# Fitting a nanobody to holo-[acyl-carrier-protein] synthase

The surface this nanobody covers is a short run of helices and loops, where charged and nonpolar side chains sit side by side. It lies toward the N-terminal end of the target, holo-[acyl-carrier-protein] synthase from Streptomyces avermitilis.

The target sequence: MSIIGVGIDVAEIDRFRASLERTPGLADRLFLERELLLPNGERRGIASLAARFAAKEAVAKALGAPGGLYWTDAEVWVEDSGRPRLRVTGTVAARAAELGVQSWHVSLSHDAGVASAVVVAEG

The starting nanobody, a VHH of 115 residues: QLQLVESGGGLVQAGGSMRLSCAASRNIIGFSVGWHRQAPGKQRELVAKIFDDRTEYADSVKGRFTISRDNTKNTVYLQMNSLKVEDTAVYYCAALDTSKFRFYWGQGTQVTVSS

Here is the predicted structure of the unmutated complex.
């Protein structure tokens, strides 16, 4: 067992919201539909989405910031306990496999107008 | 503020084709519009979506379904070919206002594929 990479990212929530509002289609490029919606069909809150965006950025950093990763290939989902988890596919999974990553750890937080995420890739 | 009305559903034999329409009450420029479906006992899932000229499809329908839009009629279509029994579901139109980050949902139309 070894740490292959660690990534951290911080996003200002109001700036993130403004980016989504000013760039048509950005939300669709960053998130899977199931990340955008709550189970009842209402939209997920902006602070929560900012934290998920920070997590995707942190995944890329943990993998050495390679080019060609798609944002939607790193999905944040939540266990019944409320614990966030990562599911990686496609371009992210391919890079992770090249580096020998076998498991992921993620933590999310937001407070004081800022959302943050830390990601650990373990082999 | 935005109303979406689905039409075109019904009963069809496996291997057949069907086209769904989603008529919007106003223009949908700047909206990401898609089709979701919900089979009995399953969660609602994205089938296809379109924003500008970009499209996205669920793996289970790639090559069989085509989404398109006609901005002059404020309508989005889902052409469904080579239908399978597992495509049976209520199909919902959903639109995301990408500038206001707000979702709108239609009432749904039943598609039933018989063997």

All structures and binding changes here are computed predictions, not measurements. Each design makes replacements in the running best, initially the starting nanobody, and is compared with it. Residues are numbered sequentially along each chain, with no antibody scheme, and CDR1, CDR2 and CDR3 are the binder's recognition loops.

## 1. S99N

After S99N, does predicted binding to the target go down? Yes, it goes down.

The replacement trades a small hydroxyl in CDR3 for a larger amide. Neither this design nor the start can be placed reliably on the target, so contacts cannot explain the drop.

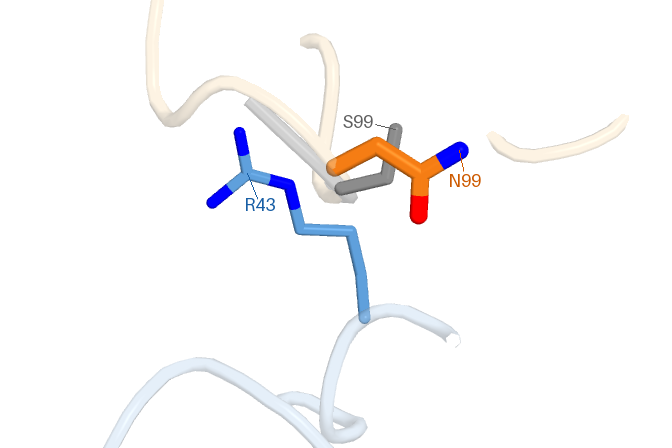
S99N near target R43, with the old binder laid onto the new pose, the old side chain gray, the new one orange and target residues blue. Dashes in these pictures mark polar contacts in a single prediction; only those that persist from model to model count as bonds in the text.

## 2. R54S

What is the expected affinity change for R54S? A decrease.

Serine removes a long, positively charged side chain from CDR2. Either the reach or the charge may matter, but both poses are too uncertain to say. The binder keeps R54.

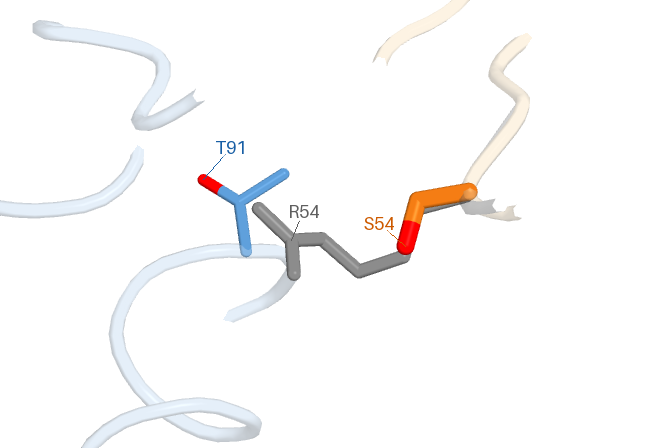
R54S with target T91, the old binder laid onto the new pose.

## 3. F103L

Might F103L be expected to bind more poorly? No, predicted binding is about the same.

This CDR3 position loses its aromatic ring but stays hydrophobic, which may be why the replacement is tolerated. The pose remains unresolved, and the start is still the running best.

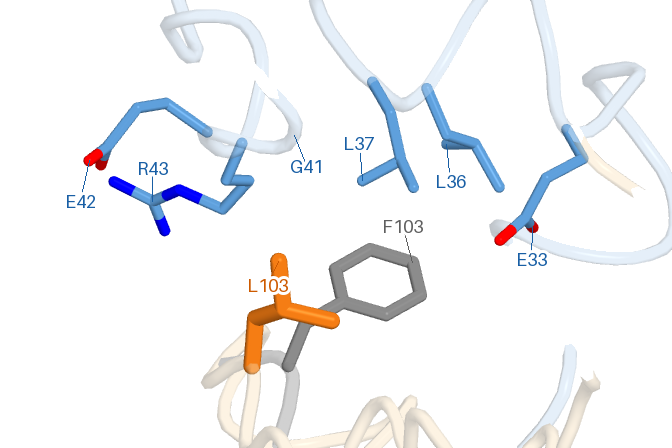
F103L among target E33, L36, L37 and R43.

## 4. T98I+F101Y

True or false: relative to the running best, T98I+F101Y would favor binding? False, it is predicted to disfavor binding.

CDR3 loses a hydroxyl at position 98 and gains one at 101. With two simultaneous replacements and no dependable pose, neither can be singled out. Both are dropped.

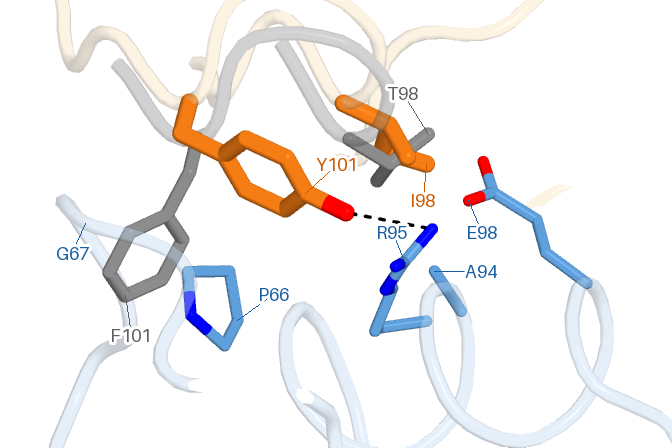
T98I+F101Y with target P66, G67, A94, R95 and E98, the old binder laid onto the new pose.

## 5. F103S

Does predicted binding rise after F103S? No, it falls.

Leucine is tolerated at this CDR3 position while small, polar serine is not, suggesting a need for nonpolar bulk. There are no trustworthy contacts to check that against, and the start stays in place.

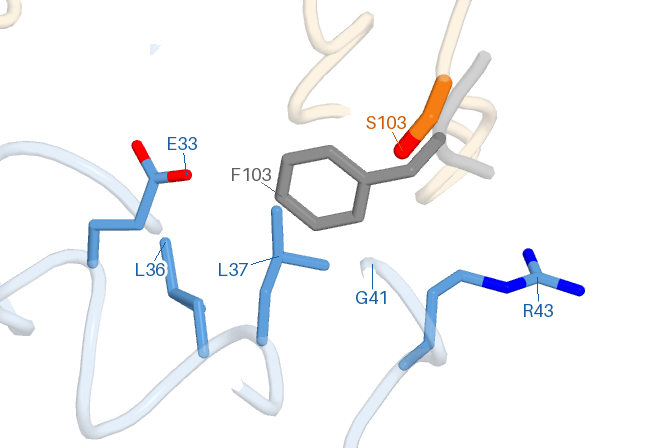
F103S beside target E33, L36, L37 and R43.

## 6. S99R+F103Y

With S99R+F103Y, does modelled binding go down? No, it goes up instead.

The binder now has a well-defined pose. Its Y103 hydrogen-bonds to target E33 and packs against target E33, L37 and R43, while its R99 only grazes target E21. Tyrosine suits such a mixed patch, offering a ring to the nonpolar atoms and a hydroxyl to the carboxylate. This comparison cannot divide the credit between the two CDR3 replacements, and both enter the new running best.

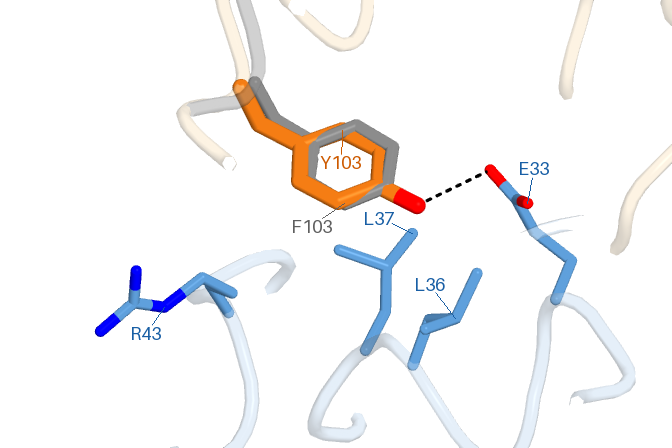
F103Y with target E33, L36, L37 and R43.

## 7. Y103L

What change in affinity is expected from Y103L? A decrease.

Leucine still rests against target L37 and R43 but gives up both the hydrogen bond and the packing with target E33. Binder R99 gains a backbone-to-backbone hydrogen bond with target E21 and contact with target P24, apparently too little to compensate. Y103 stays.

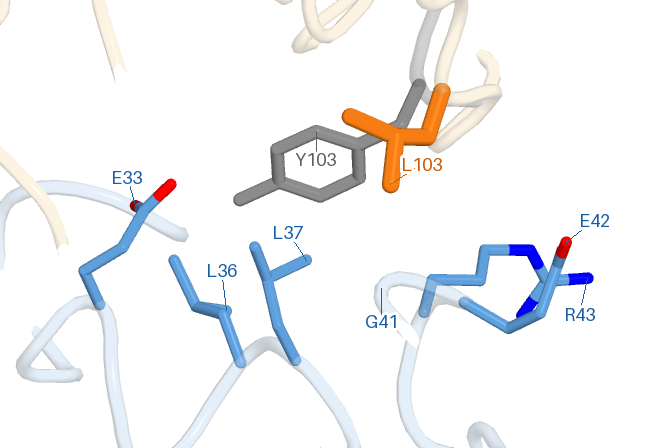
Y103L among target E33, L36, L37 and R43.

## 8. L96Y

Might the L96Y design bind more poorly? Yes, much poorer binding is expected.

Binder L96, in CDR3, only brushes target D28, yet with tyrosine there the binder has no reliable placement. The larger ring may not fit, since light contact with the target does not guarantee spare room. Leucine is retained.

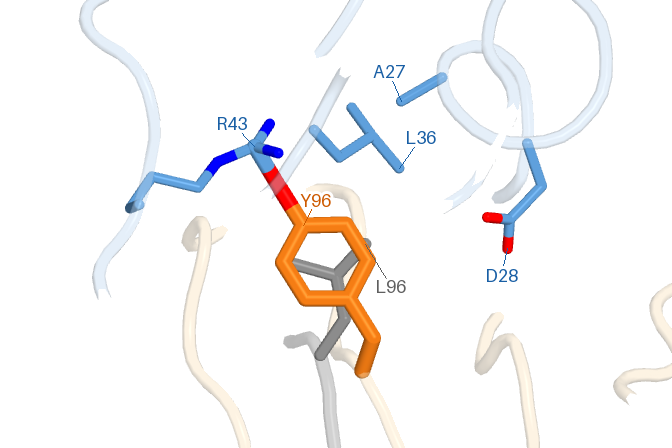
L96Y near target A27, D28, L36 and R43.

## 9. Y103N

True or false: Y103N would favor binding over the running best? False, it is predicted to disfavor binding strongly.

Asparagine can form hydrogen bonds, but it lacks the length and broad surface that tyrosine presents to target E33, L37 and R43. The pose becomes uncertain and the design is set aside. As with serine, a small polar residue seems a poor match here.

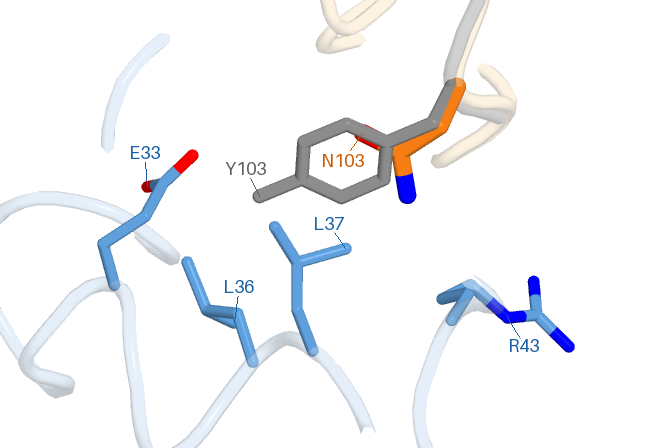
Y103N laid onto the earlier design's pose, with target E33, L36, L37 and R43.

## 10. Y103I

Does computed binding rise after Y103I? No, it falls.

Isoleucine supplies nonpolar bulk but cannot reproduce tyrosine's hydrogen bond to target E33. It also branches closer to the backbone than leucine, which might hinder packing, though no firm pose shows this. The running best is unchanged.

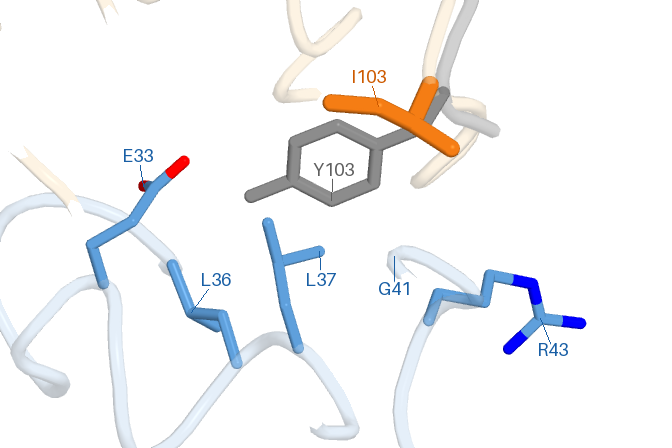
Y103I beside target E33, L36, L37 and R43.

## 11. F101I

After F101I, does predicted binding go down? No, it goes up.

In CDR3, phenylalanine lies against target A27, L36, R43, I46 and L49. The smaller isoleucine keeps A27, L36 and R43, and the surrounding interface shifts. Binder S32 now packs against target D28, binder K49 hydrogen-bonds to that residue's backbone, and binder R44 forms a salt bridge with target E33. Binder H36 and L46 lose their contacts with E33.

One reading is that a compact side chain lets the whole nanobody settle more favorably, despite reaching less of the target itself. I101 is carried forward.

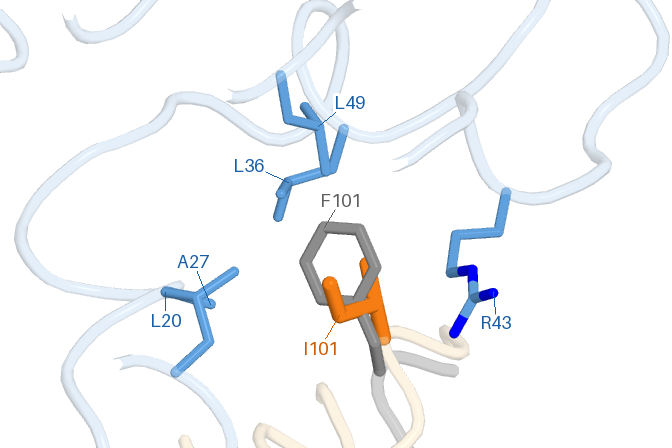
F101I with target L20, A27, L36, R43 and L49, the old binder laid onto the new pose.

## 12. T98V+Y103I

What is the expected affinity change for T98V+Y103I? A large decrease.

In the running best, T98 sits against target G25 and hydrogen-bonds to its backbone, while Y103 now simply packs against target E33 and L37. Valine mimics threonine's shape without the hydroxyl, and isoleucine removes tyrosine's ring. Either loss could contribute, and the resulting pose is unreliable. Neither replacement is kept.

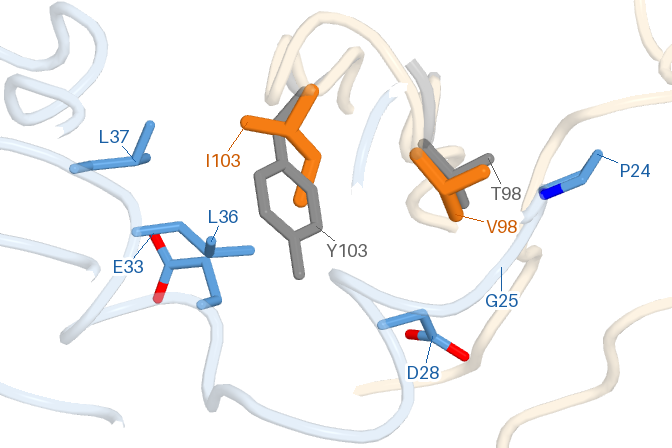
T98V+Y103I laid onto the earlier design's pose, with target P24, G25, E33 and L37.

## 13. T98N

Should we expect T98N to bind more poorly? Yes, far poorer binding is predicted.

Asparagine keeps this CDR3 position polar, yet the binder loses its clear placement. Target G25 has no side chain, allowing a close approach to its backbone, and threonine's short hydroxyl may meet a geometry that the longer amide cannot. T98 stays.

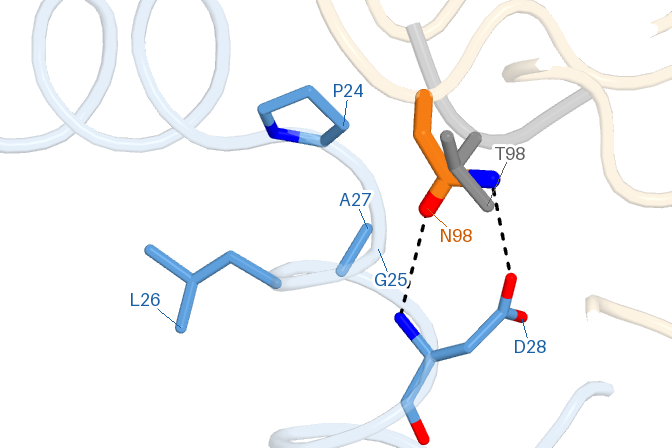
T98N beside target P24, G25, L26, A27 and D28.

## 14. R54P

True or false: R54P would favor binding relative to the running best? False, modelled binding is far worse.

Binder R54 makes a salt bridge with target D28 and lies along target R29. Proline has neither the charge nor the reach, and it may also distort the CDR2 backbone. No convincing pose emerges. Together with R54S, this suggests that arginine is useful here, and it is retained.

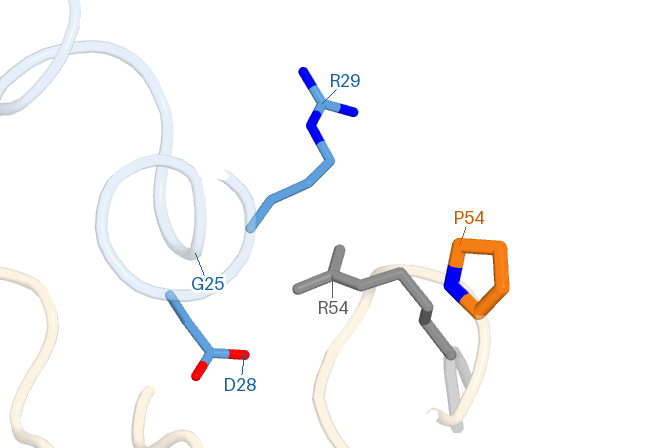
R54P laid onto the earlier design's pose, with target G25, D28 and R29.

## 15. F51R

Does predicted binding rise after F51R? No, it falls steeply.

Binder F51, in CDR2, covers target P24 and G25, where a proline ring and exposed backbone suit a flat aromatic face. Arginine substitutes a flexible, charged chain that probably covers this loop less well, although its pose is too doubtful to confirm that. F51 remains.

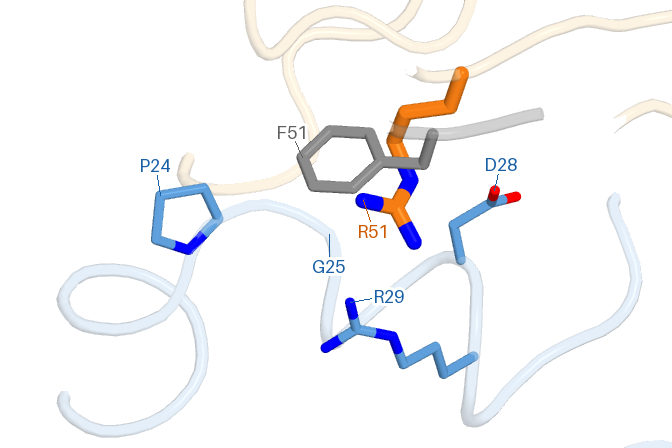
F51R near target P24, G25, D28 and R29.

## 16. Y103L

With I101 now in the binder, does Y103L send predicted binding down? No, it goes up instead.

Leucine packs against target E33 and L37, just as tyrosine does. Elsewhere, binder R99 gains packing with target P24, while binder R44 loses its salt bridge to target E33 and binder L96 its packing with target D28. These contacts do not clearly explain the gain.

They do suggest why the same replacement fares differently in design 7. There, removing tyrosine costs a hydrogen bond to target E33, whereas here that bond is already absent. L103 joins the running best.

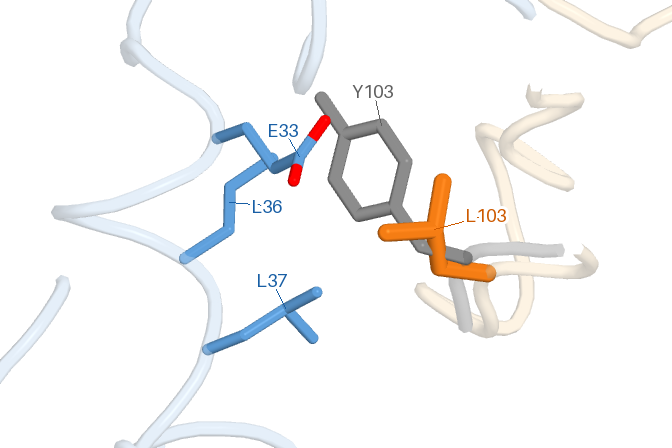
Y103L with target E33, L36 and L37.

## 17. R99L

What affinity change is expected for R99L? An increase.

Arginine at this CDR3 position hydrogen-bonds to the backbone of target E21 and touches target P24. Leucine gives up the bond but nestles against target E21, T23 and P24. Broader packing, with no charged group to pull out of water, plausibly outweighs the loss. L99 is kept.

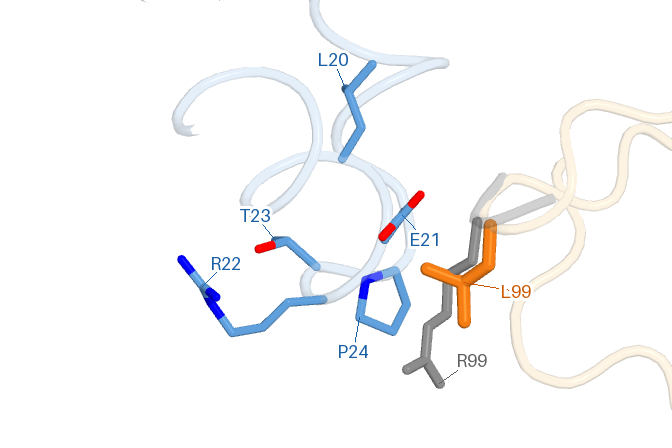
R99L beside target L20, E21, R22, T23 and P24.

## What this target wants from a binder

The best design overall is design 17, which differs from the start by S99L+F101I+F103L. Its predicted binding is far better than the start's, and its interface is modelled with confidence.

Its sequence: QLQLVESGGGLVQAGGSMRLSCAASRNIIGFSVGWHRQAPGKQRELVAKIFDDRTEYADSVKGRFTISRDNTKNTVYLQMNSLKVEDTAVYYCAALDTLKIRLYWGQGTQVTVSS

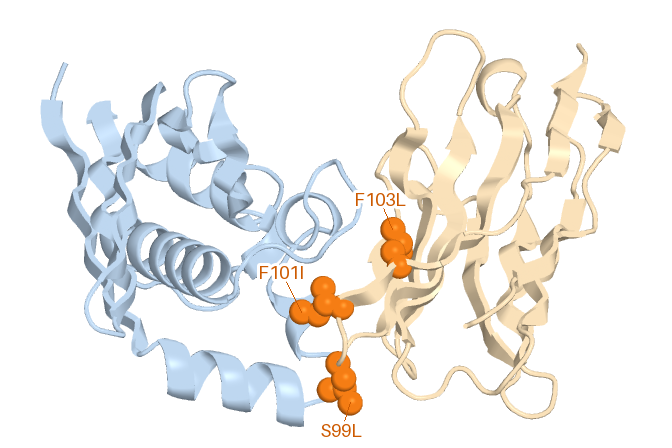
The whole final complex, with the target pale blue, the binder pale orange and side chains that differ from the start as orange spheres.

The predictions favor medium-sized aliphatic side chains along CDR3. Binder L99 meets target E21, T23 and P24, binder I101 meets target A27, L36 and R43, and binder L103 meets target E33 and L37. Several of those partners are charged, but glutamate and arginine also have carbon stems to pack against. The choice at binder position 103 depends on context: tyrosine beats leucine alongside F101, and leucine beats tyrosine alongside I101.

At the target's P24 and G25 loop, the predictions favor keeping the binder's aromatic F51 and the short hydroxyl of its T98. Target D28 takes a hydrogen bond from binder S32 and a salt bridge from binder K49, though neither position is varied here. Binder R54 is preferred to serine or proline, but in the final model it sits near the like-charged target R29 without its earlier salt bridge, so its role is uncertain.

In the binder, the predictions argue against small polar residues at 103, tyrosine at 96, asparagine at 98, arginine at 51 and serine or proline at 54. Isoleucine at 103 and asparagine at 99 also fare poorly where they are tried.